# Designing a nanobody against RsfS

The site on RsfS, the ribosomal silencing factor from Bacillota, poses a problem of mixed chemistry. Aromatic and aliphatic side chains from strands and helices lie beside loops carrying both acidic and basic groups, so a binder has to cover a greasy surface while accommodating charges of either sign.

Target sequence: METKELTQKICEILDFKKAEDITVMDVAELTVIAENFVVATGLNTQHVNSLAENLEDELAKIGVEPIRTEGMREGRWAVLDYGSVIVHIFNDETRLLYSLDKLWGRADNVTKFGRE

Starting nanobody (VHH): EVQLLESGGGEVQPGGSLRLSCAASGFLSGPSMDSWYRQAPGKQREWVSTIIPLGITLYAESVKGRFTISRDNAKNTLYLQMSSLRAEDTAVYYCAKIIIVLEDGEDVVLEYWGQGTLVTVKP

This is the structural model for those sequences.
């Protein structure tokens, strides 16, 4: 699946499951590992876990599996590696402090999902 | 209480290499974002590199391809392997750790900084 199509599908799944502040960041200039980060916020630890599990389950229905994952059941910082796209799901407080999009985001490499 | 201690700085010729270490003492458990920053005399502190969960690494454009960040979780140590050093790389290098820990049933985000180690690349 092409990076753009995969990114869009991931954002749609997260949005349907009520993730907040879904943001796509083009990271090709920052790392060789991936083209995009998708960053999303869950309301609490249970919602973070649910978002991560539901994303994995929905993508599995179309034959898309993560290469590796971390934090899937802790509700703090779930990371799912889909190759060209890496998904980061935080609870609200930790996203503000880590602010991946603030640290490396620019007007030309960050897109808010649902703001077009 | 967590303390970060950088080491490995020193003088080097242009094109040379150094390996910086940042040892964390104290108990650490949880996902973390570990970074190197640097500050040249008279300049603002700038981000150099970050390592996050899954060992995903990110680099500032000015160091990409020359510096490699890594960490050894068993030793609680963050590394920066620097190569092809240039005069512009002269700075005090700081390590930083941002970690999420569970405290009394709540997630708490903690931020730690080291004191810095000087790297001088000769003209």
């Amino acid at each position: 699946m092409e990076t753009k199509e995969l990114t869009q599908k991931i954002c749609e799944i997260l949005d349907f499951k009520k993730a907040e502040d879904i943001t796509v960041m083009d990271v090709a200039e920052l790392t060789v590992i991936a083209e995009n980060f998708v960053v999303a916020t869950g309301l609490n630890t249970q919602h973070v876990n649910s978002l991560a599990e539901n994303l994995e389950d929905e993508l599995a229905k179309i034959g898309v599996e993560p290469i590796r994952t971390e934090g899937m059941r802790e509700g703090r910082w779930a990371v799912l590696d889909y190759g060209s796209v890496i998904v980061h799901i935080f609870n609200d407080e930790t996203r503000l402090l880590y602010s991946l999009d603030k640290l490396w985001g620019r007007a030309d490499n960050v897109t808010k999902f649902g703001r077009e | 209480e967590v303390q970060l201690l950088e080491s490995g700085g020193g003088e080097v010729q242009p094109g040379g290499s150094l390996r910086l270490s940042c040892a964390a003492s104290g108990f650490l458990s949880g996902p973390s974002m570990d970074s190197w920053y640097r500050q040249a005399p008279g300049k603002q502190r700038e981000w150099v590199s970050t390592i996050i969960p899954l060992g995903i690494t990110l680099y500032a454009e000015s160091v990409k391809g020359r510096f490699t960040i890594s960490r050894d979780n068993a030793k609680n140590t963050l590394y920066l392997q620097m190569s092809s050093l240039r005069a512009e790389d002269t700075a005090v290098y700081y390590c930083a750790k941002i970690i999420i820990v569970l405290e009394d049933g709540e997630d708490v985000v903690l931020e730690y900084w080291g004191q810095g180690t000087l790297v001088t690349v000769k003209p």

All structures and outcomes here are computed predictions, and none is measured in a laboratory. Residues are numbered sequentially along each chain, not by an antibody scheme. Each design makes one substitution in the parent sequence, meaning the best nanobody up to that point.

Design 1. L58→F alters a CDR2 leucine that rests against the target's L30, F37 and W104. The substitution is expected to reduce affinity greatly, and the parent sequence stays. No reliable binding mode emerges, perhaps because the rigid ring is too bulky for the space among those three residues.

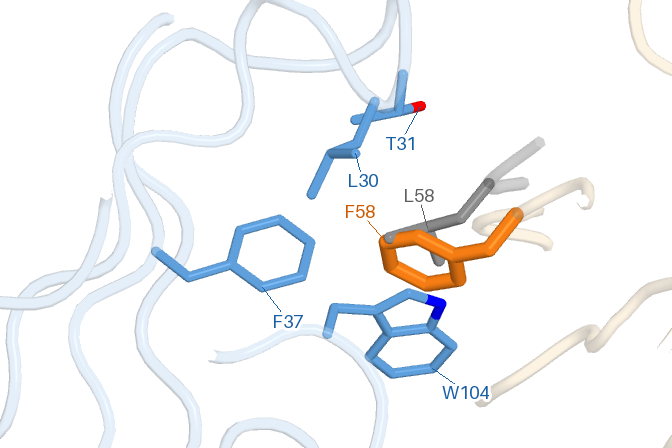
L58→F with target L30, T31, F37 and W104, showing the old side chain in gray, the new one in orange and target residues in blue. Here and below, any dashes link polar atoms that lie close in one sampled model; some don't hold up in repeat predictions, and the text doesn't count them.

Design 2. L58→N puts a small amide in place of the same leucine, against target L30, F37 and W104. Predicted affinity is essentially unchanged, so leucine remains. The binder shifts, and the asparagine touches target W104 while hydrogen bonding to the backbone of L103. That bond may offset the lost hydrophobic contact.

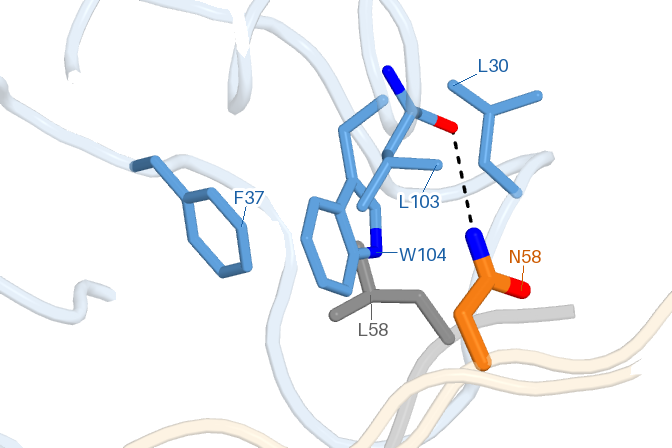
L58→N with target L30, F37, L103 and W104.

Design 3. I99→L changes a CDR3 residue that only grazes target Y98. Affinity is expected to fall, and the substitution is dropped. Leucine finds no stable partner, while binder M33 and I98 lose their packing against target Y98. The isoleucine may matter indirectly, by shaping its loop.

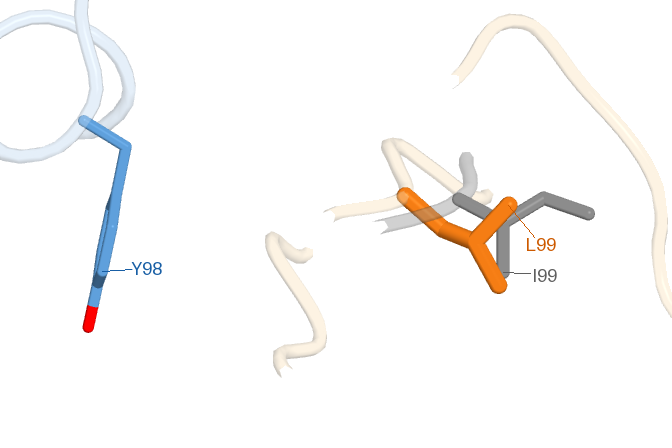
I99→L with target Y98.

Design 4. I52→A trims a CDR2 side chain lying against target F37 and W77. A large loss of affinity is predicted, so isoleucine stays. The complex cannot be modelled with confidence; alanine probably leaves a gap beside the two aromatic rings.

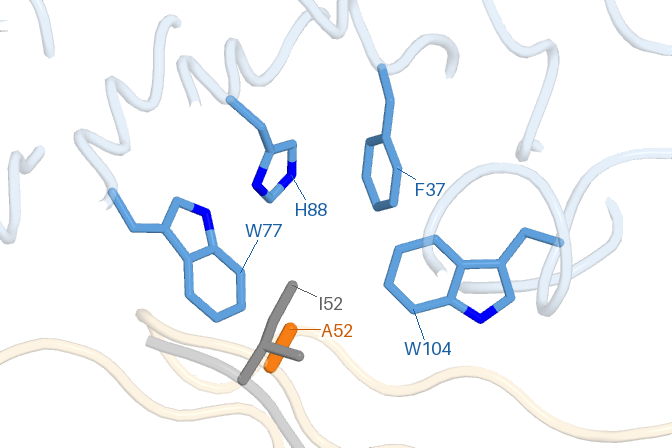
I52→A with target F37, W77, H88 and W104.

Design 5. I56→L moves the branch point of a CDR2 side chain that contacts target I33, F37 and I86. This is expected to reduce affinity sharply and is not kept. No dependable placement of the binder results. Since the two residues are similarly greasy isomers, shape is the likely cause.

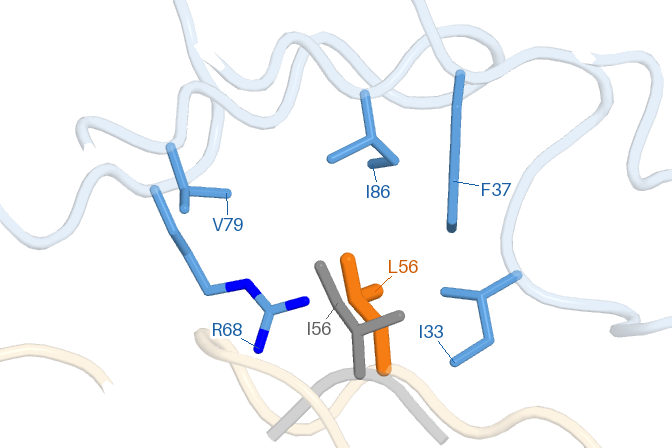
I56→L with target I33, F37, R68, V79 and I86.

Design 6. P31→E introduces an acid where a CDR1 proline leans on target R76 and W77. Expected affinity drops, leaving the parent sequence in place. The glutamate lands near target E70 and E74, where repulsion between negative charges plausibly outweighs any attraction to R76.

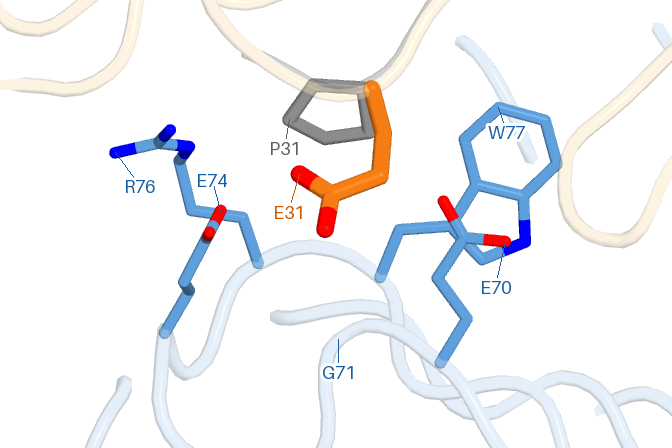
P31→E with target E70, E74, R76 and W77.

Design 7. S32→R lengthens a CDR1 residue that brushes target W77 and Y98. The predicted effect on affinity is negligible, and serine is retained. Arginine makes only glancing contact with target W77, so its length and charge apparently go unused.

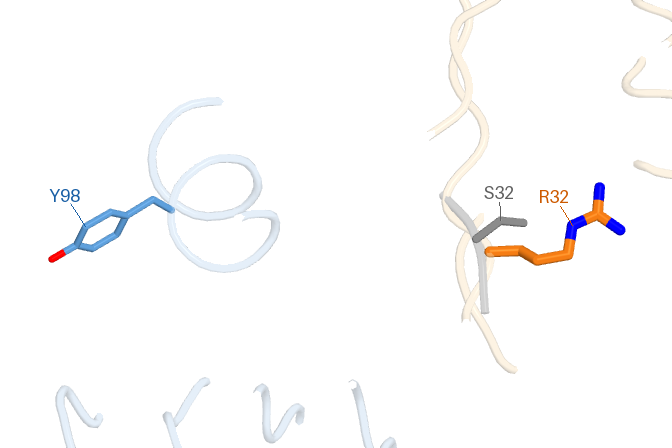
S32→R with target Y98.

Design 8. P31→L replaces the proline on target R76 and W77 with a larger nonpolar residue. Affinity is expected to hold steady, and proline stays. Leucine keeps the contact with target W77 and trades R76 for E70. This suggests that the trouble with glutamate is its charge more than the loss of the proline ring.

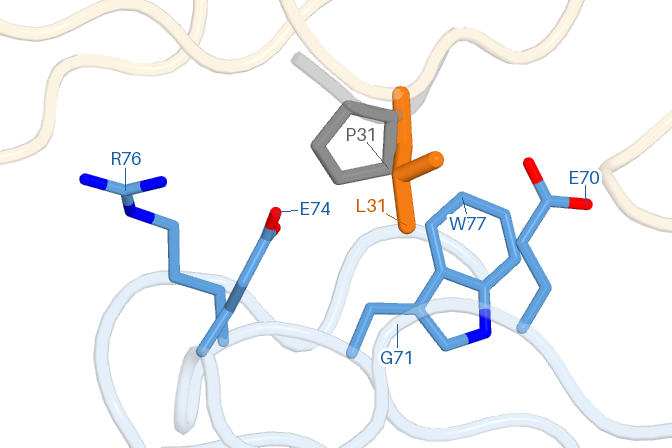
P31→L with target E70, E74, R76 and W77.

Design 9. T57→P changes a CDR2 residue whose backbone hydrogen bonds to target T31. The substitution is expected to enhance affinity and enters the parent sequence. Proline preserves the bond and adds packing against target I33; farther away, the backbone of binder I100 gains a hydrogen bond to target R76. The ring may both add nonpolar contact and hold CDR2 in a suitable conformation.

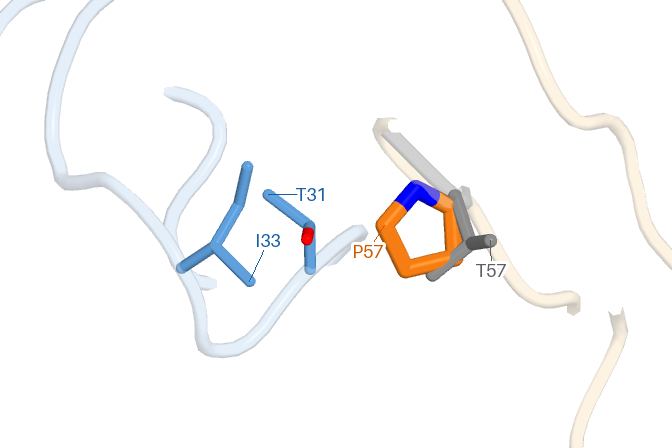
T57→P with target T31 and I33.

Design 10. I98→M places an unbranched side chain at a CDR3 position that, in the current parent sequence, just skims target Y98. Predicted affinity rises, and methionine is carried forward. It has no consistent target contact itself, but binder P53 now reaches target V79 and binder I100 reaches target W77, while two hydrogen bonds to target Y98 disappear. The benefit seems indirect, possibly a resettling of the loops.

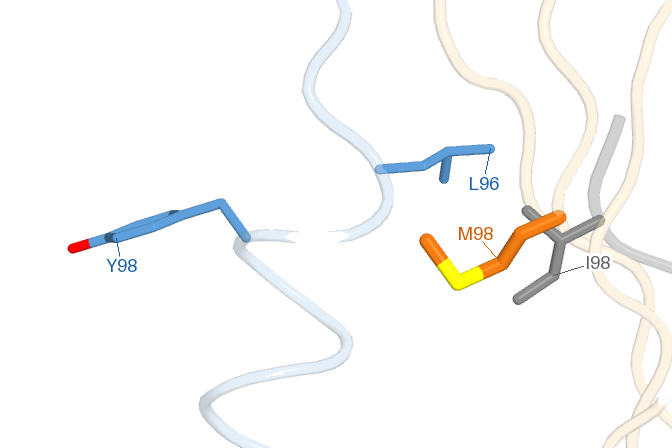
I98→M with target L96 and Y98.

Design 11. S32→T adds a methyl group to the CDR1 serine, now in faint contact with target W77. A steep reduction in affinity is expected, so serine remains. Threonine merely grazes target W77 and Y98, and these contacts do not explain the result. Given that arginine is tolerated, branching next to the backbone may disturb the loop.

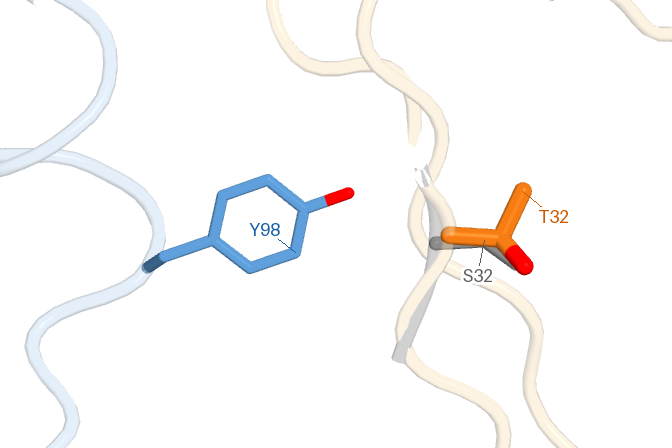
S32→T with target Y98.

Design 12. L102→R puts a positive charge on a CDR3 position that scarcely reaches target R76. This is expected to enhance affinity, and the design becomes the parent sequence. The arginine hydrogen bonds to the backbone of target E74 and lies against R76, while binder M98 picks up target S99. The new bond and packing appear to outweigh the cost of bringing two positive charges together.

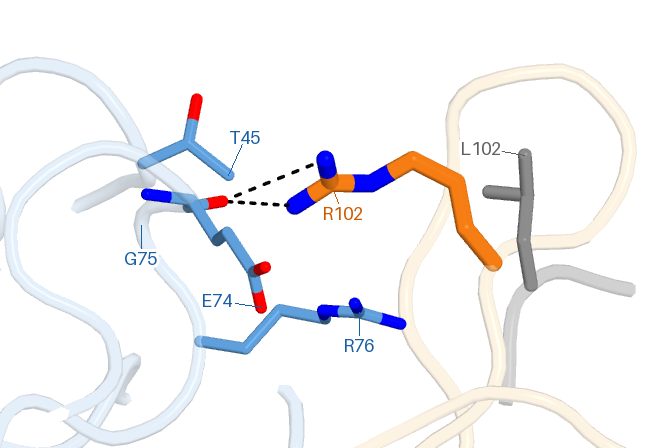
L102→R with target T45, E74, G75 and R76.

Design 13. I100→L alters a CDR3 residue nestled against target R76, W77, T94 and L96, with its backbone hydrogen bonded to R76. Lower affinity is predicted, and isoleucine is kept. Of those target residues leucine retains only R76, and it packs against and bonds to Y98 instead. Isoleucine's shape probably seats the loop better across this patch.

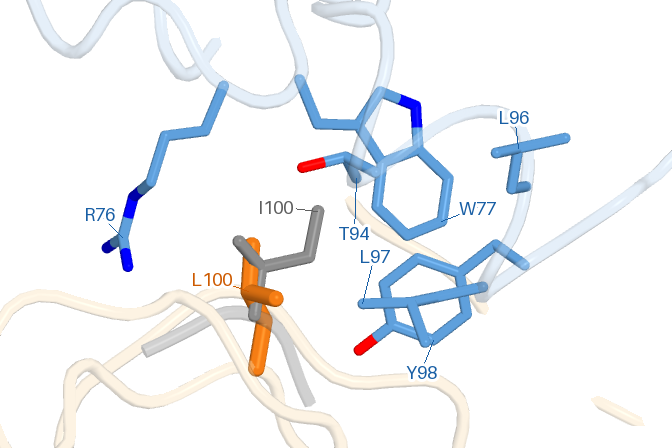
I100→L with target R76, W77, T94, L96 and Y98.

Design 14. L54→Q makes a CDR2 side chain polar. The leucine lies across target R68, T69, E70 and V79, and its backbone hydrogen bonds to R68 and E70. Affinity is expected to drop severely, so the parent sequence stands. No trustworthy complex is obtained. Despite the nearby charges, the surface touched here is probably mostly nonpolar, and an amide would shed water for little return.

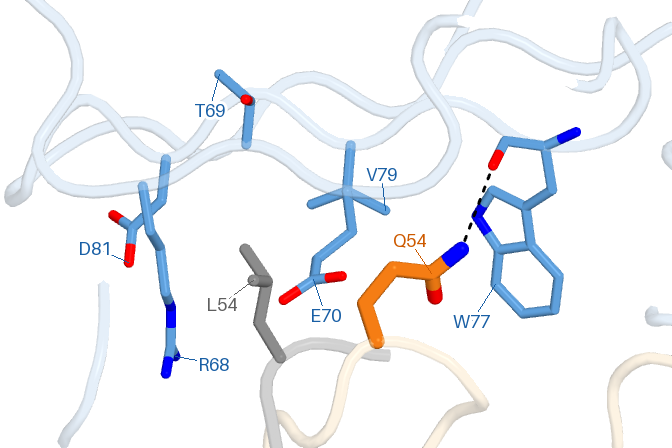
L54→Q with target R68, T69, E70 and V79.

Design 15. I52→W enlarges the CDR2 residue that meets target F37 and W77. The prediction is a major reduction in affinity, and the substitution is discarded. The binder has no well-defined placement. Together with the alanine result, this suggests a closely fitted space that must be filled without crowding.

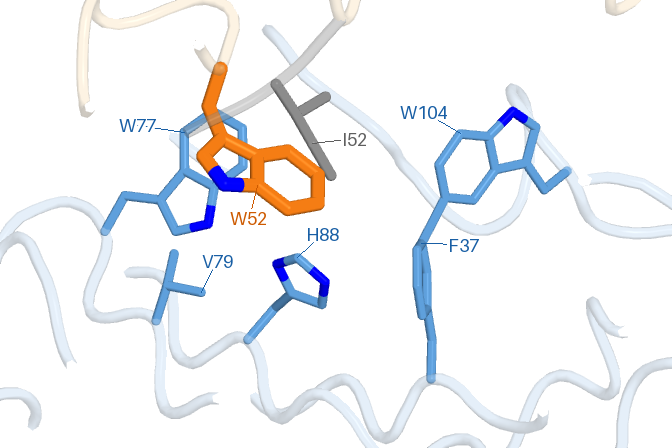
I52→W with target F37, W77, V79, H88 and W104.

Design 16. L58→W brings an indole to the CDR2 position touching target L30, F37 and W104. It is expected to reduce affinity heavily, and leucine stays. As with phenylalanine, the bound arrangement is uncertain. Because asparagine is tolerated and neither aromatic residue is, size looks more restrictive here than polarity.

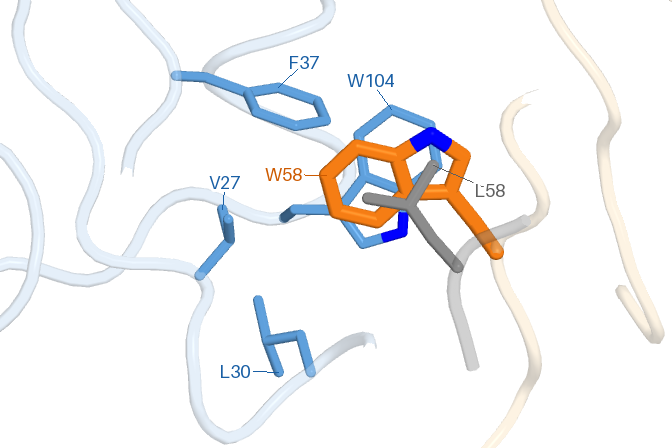
L58→W with target V27, L30, F37 and W104.

Design 17. D107→L removes a CDR3 carboxylate that touches target R76, hydrogen bonds to N91 and sits near E93. Predicted affinity falls a long way, so aspartate is retained. Leucine contacts only target E93, and binder I100 loses its packing against target R76 and W77. The aspartate's polar contacts may anchor the loop despite the neighbouring acid.

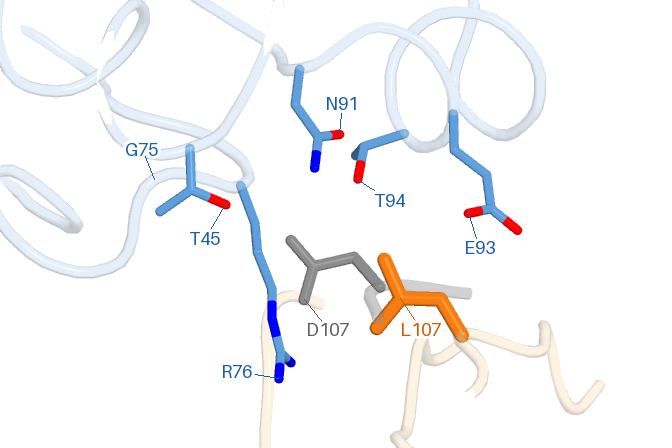
D107→L with target R76, N91, E93 and T94.

Design 18. G30→A adds a methyl group to a CDR1 glycine in marginal contact with target R76. Much weaker affinity is expected, and glycine remains. Alanine has no lasting target contact, and binder P31 and I100 stop packing against target R76, although binder D107 gains a salt bridge to it. The loop may need a backbone conformation that glycine adopts more easily.

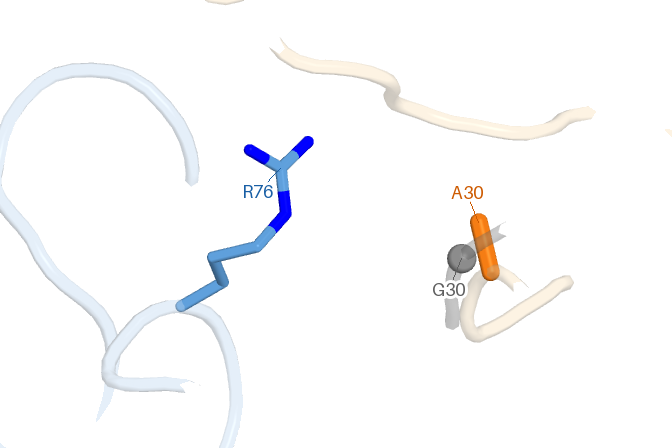
G30→A with target R76.

Design 19. D107→H puts an imidazole in place of the aspartate beside target R76, N91 and E93. This is expected to reduce affinity substantially and is not adopted. Histidine touches only target E93, and binder R102 loses its hydrogen bond to the backbone of target E74. Both replacements of the aspartate give up target R76 and N91, suggesting that a short acid suits this position.

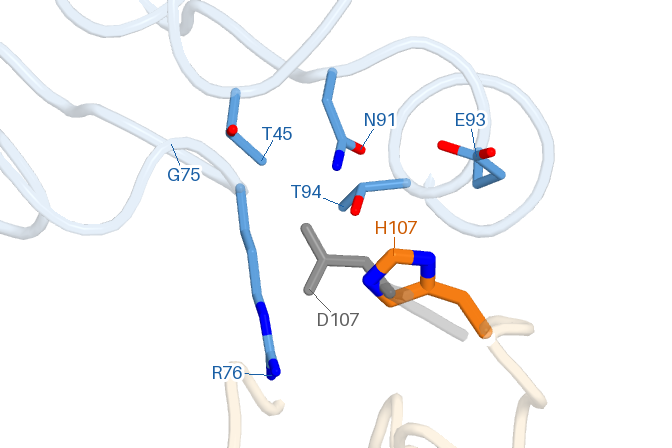
D107→H with target R76, N91, E93 and T94.

The best sequence overall is design 12, which combines T57→P, I98→M and L102→R. Its interface is modelled with confidence, and its predicted affinity is far higher than that of the starting nanobody.

Final sequence: EVQLLESGGGEVQPGGSLRLSCAASGFLSGPSMDSWYRQAPGKQREWVSTIIPLGIPLYAESVKGRFTISRDNAKNTLYLQMSSLRAEDTAVYYCAKMIIVREDGEDVVLEYWGQGTLVTVKP

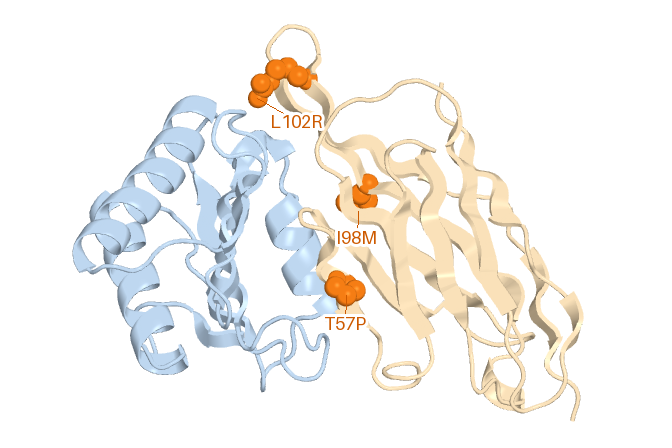
The whole final complex, with the target in pale blue, the binder in pale orange and side chains that differ from the start as orange spheres.

For this target, the predictions favor closely fitted aliphatic side chains in CDR2: I52 against target F37 and W77, L54 across target R68 to E70 and V79, I56 against target I33 and I86, and L58 among target L30, F37 and W104. Proline at binder position 57 adds packing while keeping a backbone hydrogen bond. Binder M33, W47 and T50 also cover target W104, though no substitution tests them.

In CDR3, the predictions favor methionine at 98, isoleucine at 99 and 100, and specific polar partners around target R76: arginine at binder position 102 for the backbone of target E74, and aspartate at 107 for target N91. They disfavor aromatic bulk at binder positions 52 and 58, alanine at 52, an amide at 54, an acid at 31, and an added methyl on G30 or S32. Even an isomer deserves caution, since leucine in place of isoleucine reduces predicted affinity at 56, 99 and 100.